Student: The target is a response regulator receiver domain-containing protein from Sphingomonadaceae.

Its sequence is: MNRTSPPYPCVAIVDDEECVRTALAGLLRSVDVHSDLFESGLRLLEHDLSHFTLVLSDIQMPGLSGIELLDRIHSIAPDLPVALMTAFPDAEWRQRALEKGAYRFLAKPLDADAVIAMIEGLLGGAGQA

The starting minibinder is: MRRRRRRRRLLRFLAELYNFVALTWRAYPKTYRRFMERAADPEKRARIRREFERKERETYRRLDRIERLMR

Backbone model:
Amino acid sequence: MNRTSPPYPCVAIVDDEECVRTALAGLLRSVDVHSDLFESGLRLLEHDLSHFTLVLSDIQMPGLSGIELLDRIHSIAPDLPVALMTAFPDAEWRQRALEKGAYRFLAKPLDADAVIAMIEGLLGGAGQA
Amino acid sequence: MRRRRRRRRLLRFLAELYNFVALTWRAYPKTYRRFMERAADPEKRARIRREFERKERETYRRLDRIERLMR
């Protein structure tokens, strides 16, 4: 059980597309998981990362890419899991992301069951058996 | 009683699931176009096209199934 500030886990959602942010927030809310939405990695980095249990970020974003965001997050909070989403899920890019310490590598269009399973697995059944 | 509360919770989840599938699919054509622009090989382009068409059919089947479950 974590004992950081919020009484419940919060997922940071980083994607430059509002439709994706809204869809993920709604899906997570339907399973009682809170999220904060960021249109870019730079916006996320303005916040205290200890607030989040997981960062779920797109790779292909203007400005700071998801791979660059992963590097930045791990220099500040090396234990914060970062899952990456991409339209280009080829094996080489997947390997590179995982070698850089990505927690998961997800292909778009996202599978709702996979997203939920990832988050529930990460939370370790925190009172939800 | 308990069935009524469980049904309301299920319907809310199904509505969010429908929105998730619909909204993430709505964003996918931009993704597909980026894949096609990177694929110079005609055989690779054909594979990407077939995969897109397969995912499209699968997506509409999932949306239809979710709608039926909400009725």

All structures and outcomes here come from comparing computed predictions, not from measurement. What does I48V do in the binder's second helix?

Tutor: It is predicted to be harmless. Binder Ile48 has no consistent contact with the target, while the smaller valine touches target Phe88. That contact brings no clear advantage, so the starting design stays.

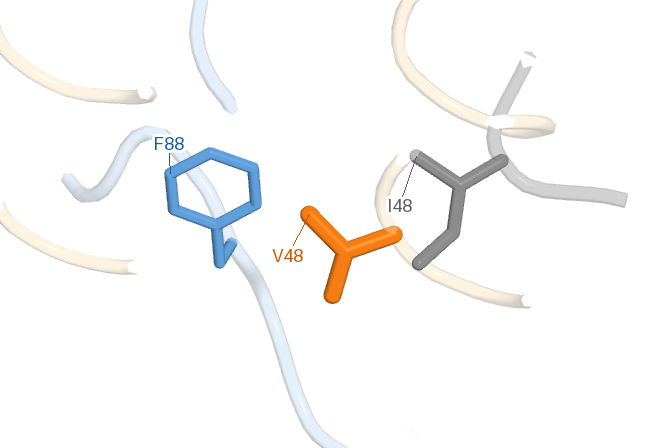
The I48V swap near target Phe88, with the old side chain in gray, the new one in orange and target residues in blue. Throughout, dashed lines are the polar contacts of just the one model drawn; the discussion ignores those that don't recur across predictions.

Student: What about E16L and L17W together, in the first helix?

Tutor: This design ranks lower. Binder Glu16 originally rests against target Gly26 and Ser30, and binder Leu17 grazes target Leu27 and Ala112. With both swaps there is no reliable placement on the target. Tryptophan may be too bulky here, but neither swap can be blamed separately.

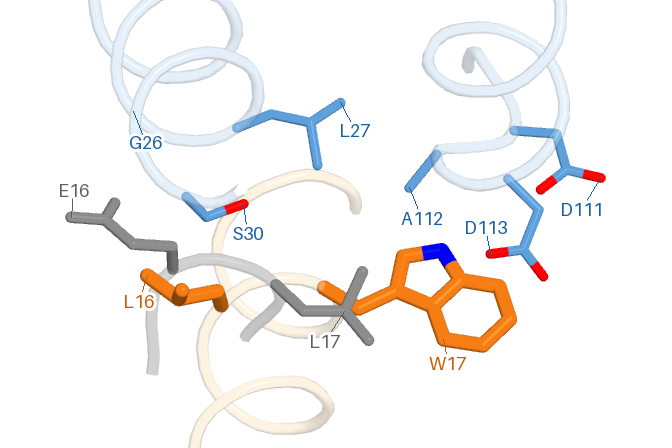
E16L and L17W beside target Gly26, Leu27, Ser30 and Ala112.

Student: And R26K with F35W?

Tutor: The ranking hardly moves, and neither is kept. At binder position 26, lysine preserves the positive charge and arginine's contact with target Cys19. Binder Phe35 lies against target Ala87, Phe88 and Pro89, whereas tryptophan keeps Phe88 and trades the others for Gln60.

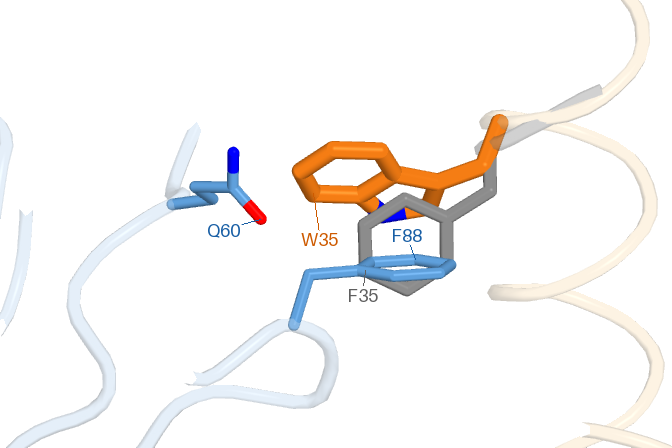
F35W near target Gln60 and Phe88, with the old binder laid onto the new pose.

Student: How does E16T with K55H fare?

Tutor: It ranks higher and becomes the best design so far. Like glutamate, binder Thr16 touches target Ser30, but it exchanges Gly26 for Leu27, whose greasy side chain may suit threonine's methyl group. In the second helix, binder His55 keeps lysine's contact with target Pro109 and adds Lys108, perhaps more comfortably without a full positive charge.

Elsewhere, binder Lys30, Phe35 and Ile48 gain target Glu17, Gln60 and Phe88, respectively. Binder Tyr28 loses target Lys108 and Pro109, and binder Thr31 loses target Ala87. The credit belongs to the pair of swaps.

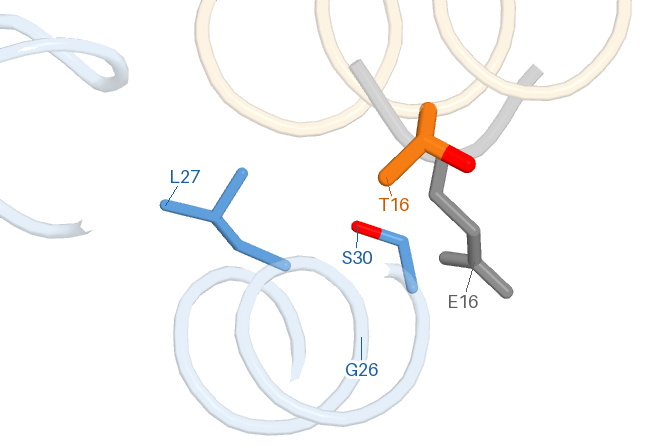
E16T beside target Gly26, Leu27 and Ser30.

Student: With those in place, what does T24M do in the first helix?

Tutor: The swap is predicted to be helpful, and it is carried forward. Binder Thr24 only brushes target Ala23, while methionine reaches target Val20, Ala23, Pro109 and Leu110. Its long, flexible side chain probably fills a hydrophobic space between the target's helix and loop, outweighing a lost contact between binder Glu58 and target Pro109.

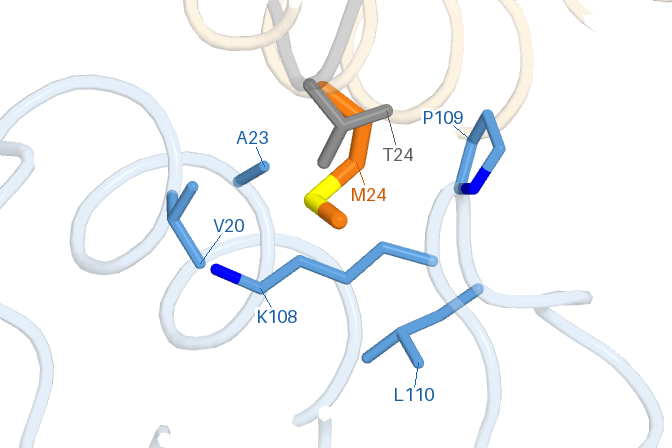
T24M among target Val20, Ala23, Pro109 and Leu110.

Student: What if that methionine becomes phenylalanine, M24F?

Tutor: That ranks far lower, so methionine stays. Its contacts with target Val20, Ala23, Pro109 and Leu110 give way to a complex with no dependable arrangement. Both residues are hydrophobic, so shape is the likely issue: methionine can bend into a space that a rigid ring may not fit.

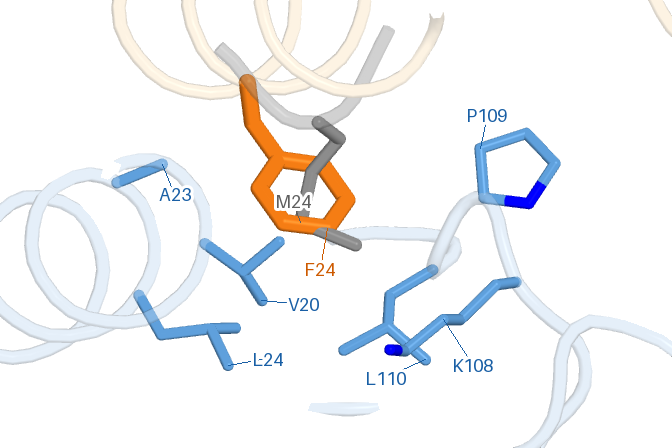
M24F among target Val20, Ala23, Leu24, Pro109 and Leu110.

Student: What happens with F20Y and I48F?

Tutor: Together they are predicted to be very harmful. In the best design so far, binder Phe20 nestles among target Ala23, Leu24, Leu27, Leu110 and Ala112, and binder Ile48 meets target Phe88. With a hydroxyl added at one site and a ring at the other, the binder's position becomes uncertain. Either swap could be responsible.

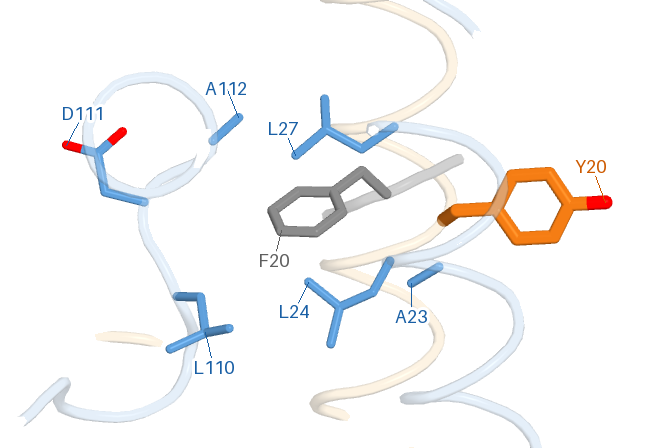
F20Y near target Ala23, Leu24, Leu27, Leu110 and Ala112, with the variant laid onto the earlier design's pose.

Student: How about L23I, in the first helix?

Tutor: The design ranks much lower. Binder Leu23 covers target Cys19, Thr22 and Ala23, and isoleucine gives up Thr22. Binder Met24 also loses target Ala23, while target Glu17 loses its contact with binder Ala27 and its salt bridge with binder Arg34. Isoleucine branches closer to the backbone, which may disturb how the helix sits.

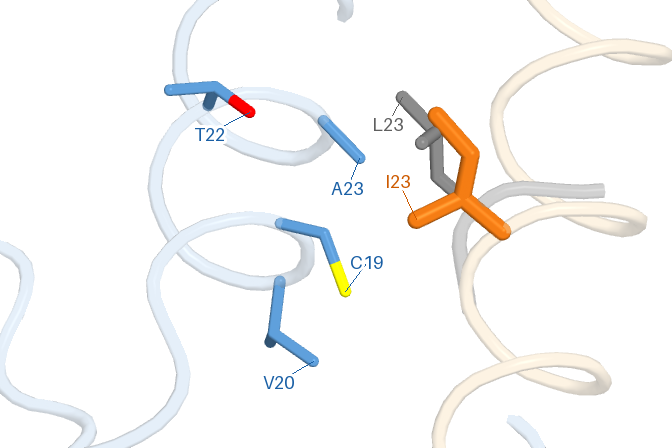
L23I facing target Cys19, Val20, Thr22 and Ala23.

Student: What does Y28D do, further along that helix?

Tutor: It is predicted to be strongly harmful. Binder Tyr28 leans on target Ala87 and hydrogen-bonds to its backbone. With aspartate, no convincing complex emerges. A short, charged side chain probably cannot replace either the ring's surface or the hydroxyl's reach.

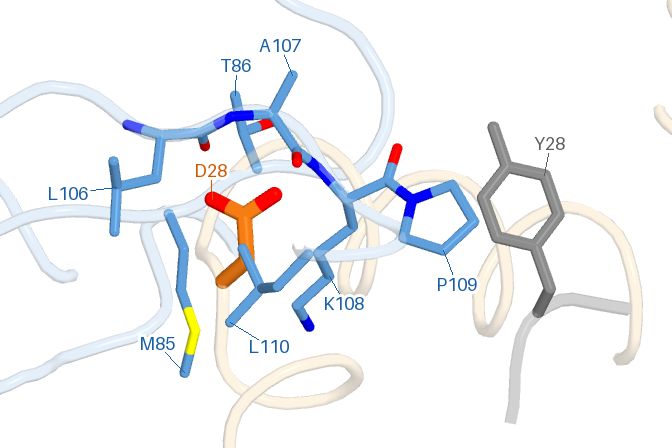
Y28D near target Thr86, Lys108 and Pro109, with the variant laid onto the earlier design's pose.

Student: And L10E, near the binder's N-terminus?

Tutor: This one ranks higher and is now the best design so far. Neither leucine nor glutamate makes a lasting contact with the target, so the interface does not explain it. Glutamate might stabilize the helix by pairing with the binder's nearby arginines, but that is a guess.

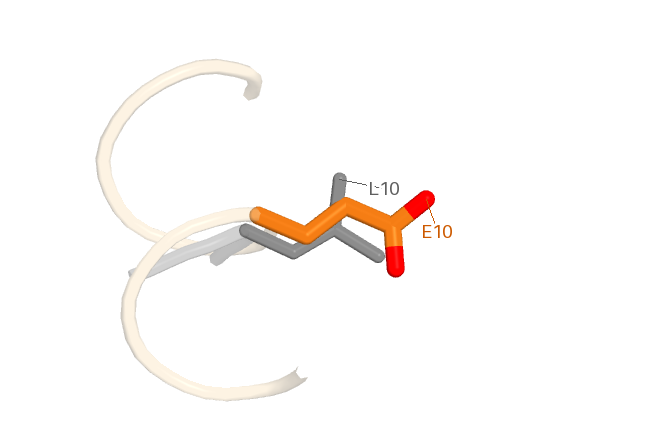
L10E, with no target residue close enough to be drawn.

Student: What comes of H55F?

Tutor: It ranks far below the best design so far. Binder His55 sits against target Pro109 and, in this design, hydrogen-bonds to the backbone of target Lys108. With phenylalanine, the binder has no trustworthy placement. Histidine and the original lysine can both donate hydrogen bonds, so a polar group may matter beside this loop.

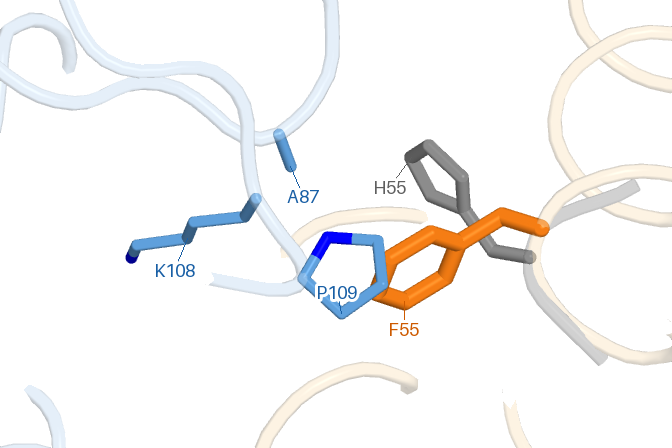
H55F near target Ala87, Lys108 and Pro109, with the variant laid onto the earlier design's pose.

Student: What does F20Y do alone?

Tutor: It is predicted to be severely harmful even alone. Binder Phe20's fit among target Ala23, Leu24, Leu27, Leu110 and Ala112 is lost to an uncertain pose. Those side chains are all nonpolar, so the hydroxyl probably finds neither room nor a hydrogen-bond partner. This could account for the earlier pair's result, leaving I48F's own effect unknown.

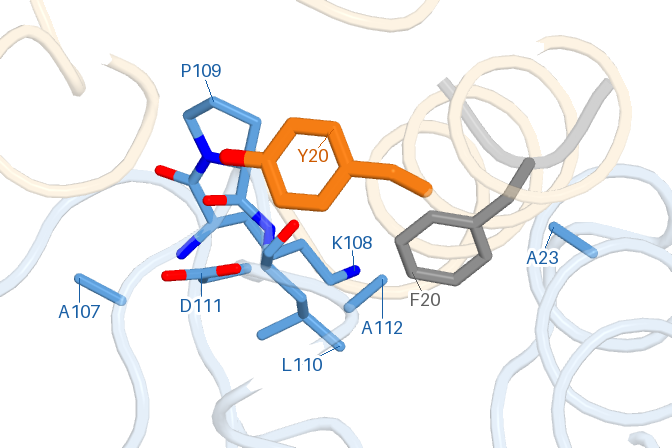
F20Y near target Ala23, Leu110 and Ala112, with the variant laid onto the earlier design's pose.

Student: How does L23H compare?

Tutor: It ranks lower, and leucine stays. Binder Leu23 rests on target Thr22 and Ala23 here, while histidine merely skims target Cys19 and Ala23. Since isoleucine also falls short, the site seems to favor leucine's particular shape as well as its nonpolar surface.

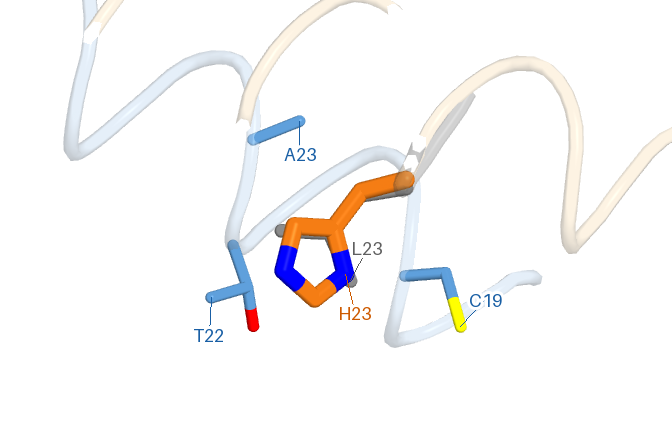
L23H facing target Cys19, Thr22 and Ala23.

Student: What about F13L in the first helix with R62Y in the second?

Tutor: The pair ranks much lower. Binder Phe13 lightly touches target Ser30, and binder Arg62 hydrogen-bonds to the backbone of target Leu110. Neither replacement holds a contact, although binder Arg34 gains a hydrogen bond to the backbone of target Gln60. Losing arginine's bond is a plausible cost, but the swaps cannot be separated.

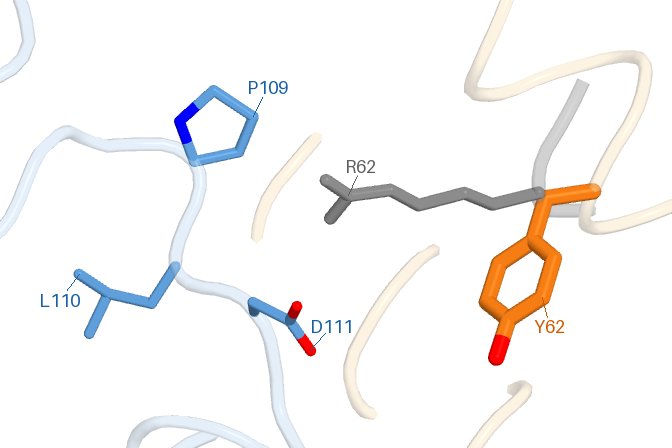
R62Y near target Pro109, Leu110 and Asp111.

Student: And F35W by itself?

Tutor: It is predicted to be harmless, and the best design so far is unchanged. At binder position 35, both rings lie against target Gln60 and Phe88. There seems to be room for the larger one, but it finds no new partner.

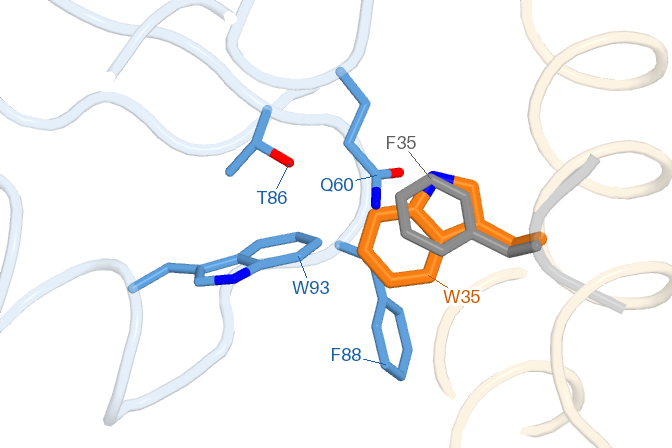
F35W near target Gln60, Thr86, Phe88 and Trp93.

Student: What is the effect of L17E?

Tutor: The swap is predicted to be harmful. Binder Leu17 has only glancing contact with target Leu27 and Ala112, and glutamate instead brings a negative charge close to target Asp113. Repulsion is a likely contributor, showing how even a peripheral position can matter.

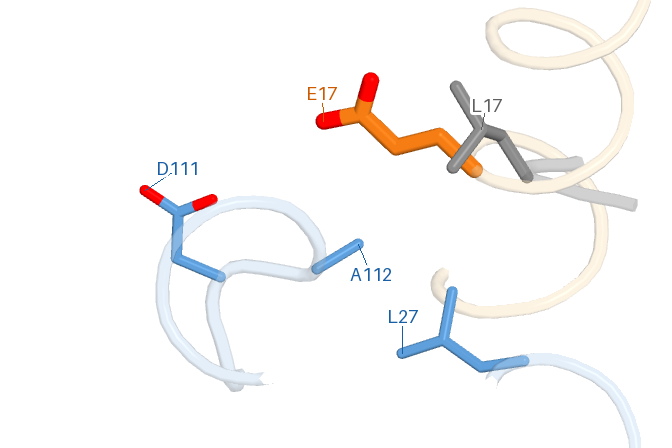
L17E near target Leu27, Asp111 and Ala112.

Student: What does T31D do in the first helix?

Tutor: It ranks far higher and is kept. Binder Thr31 just grazes target Ala87 and Phe88. Aspartate settles against Ala87 and forms a salt bridge with target Lys108. It also comes close to the negative target Asp58, but the salt bridge apparently outweighs that repulsion.

Around it, binder Met24 and Tyr28 renew contact with target Pro109, and binder Tyr32 gains target Phe88. Binder His55 and Arg62 lose their hydrogen bonds to the target's backbone, so those bonds appear dispensable in this arrangement.

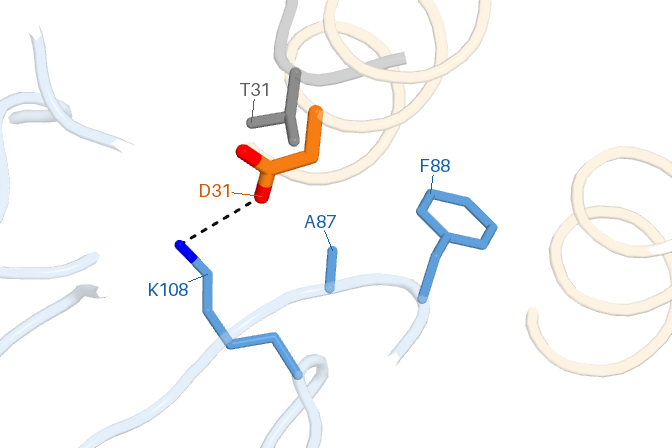
T31D beside target Ala87, Phe88 and Lys108.

Student: Which design is best overall?

Tutor: The one carrying L10E, E16T, T24M, T31D and K55H. It ranks far higher than the start and has a confidently predicted interface, though whether it really binds is unknown.

Its sequence is: MRRRRRRRRELRFLATLYNFVALMWRAYPKDYRRFMERAADPEKRARIRREFERHERETYRRLDRIERLMR

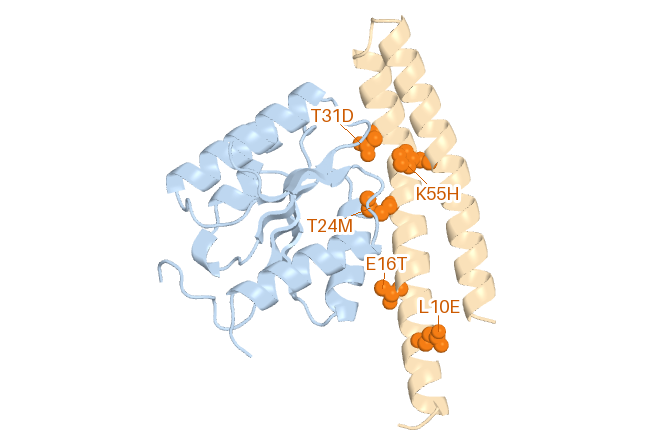
The whole final complex, with the target in pale blue, the binder in pale orange and side chains that differ from the start as orange spheres.

Student: So what does this target want from a binder?

Tutor: The predictions favor a closely fitted hydrophobic center on the binder's first helix. That means phenylalanine at position 20, against target Leu24, Leu27 and Leu110; leucine at 23, over target Thr22 and Ala23; and flexible methionine at 24, reaching target Val20 and Pro109.

Beside that center, they favor binder Tyr28 against the target's loops and an aspartate at binder position 31 to pair with target Lys108. Binder Tyr32, Phe35, Ile48 and Phe52 gather around target Phe88, with tryptophan tolerated at 35. Binder Lys30, Arg34 and Lys44 form modelled salt bridges with target Glu17, Asp16 and Asp90, respectively, although no swap examines them. Binder Thr16 and His55 are favored as a pair, and binder Glu10 helps without touching the target.

On the binder, the predictions argue against a hydroxyl on the ring at 20, isoleucine or histidine at 23, phenylalanine at 24 or 55, and aspartate at 28. They also disfavor glutamate at 17, near target Asp113. Charge seems most useful where an opposite charge is in reach, and in the hydrophobic center even a similar side chain can be costly.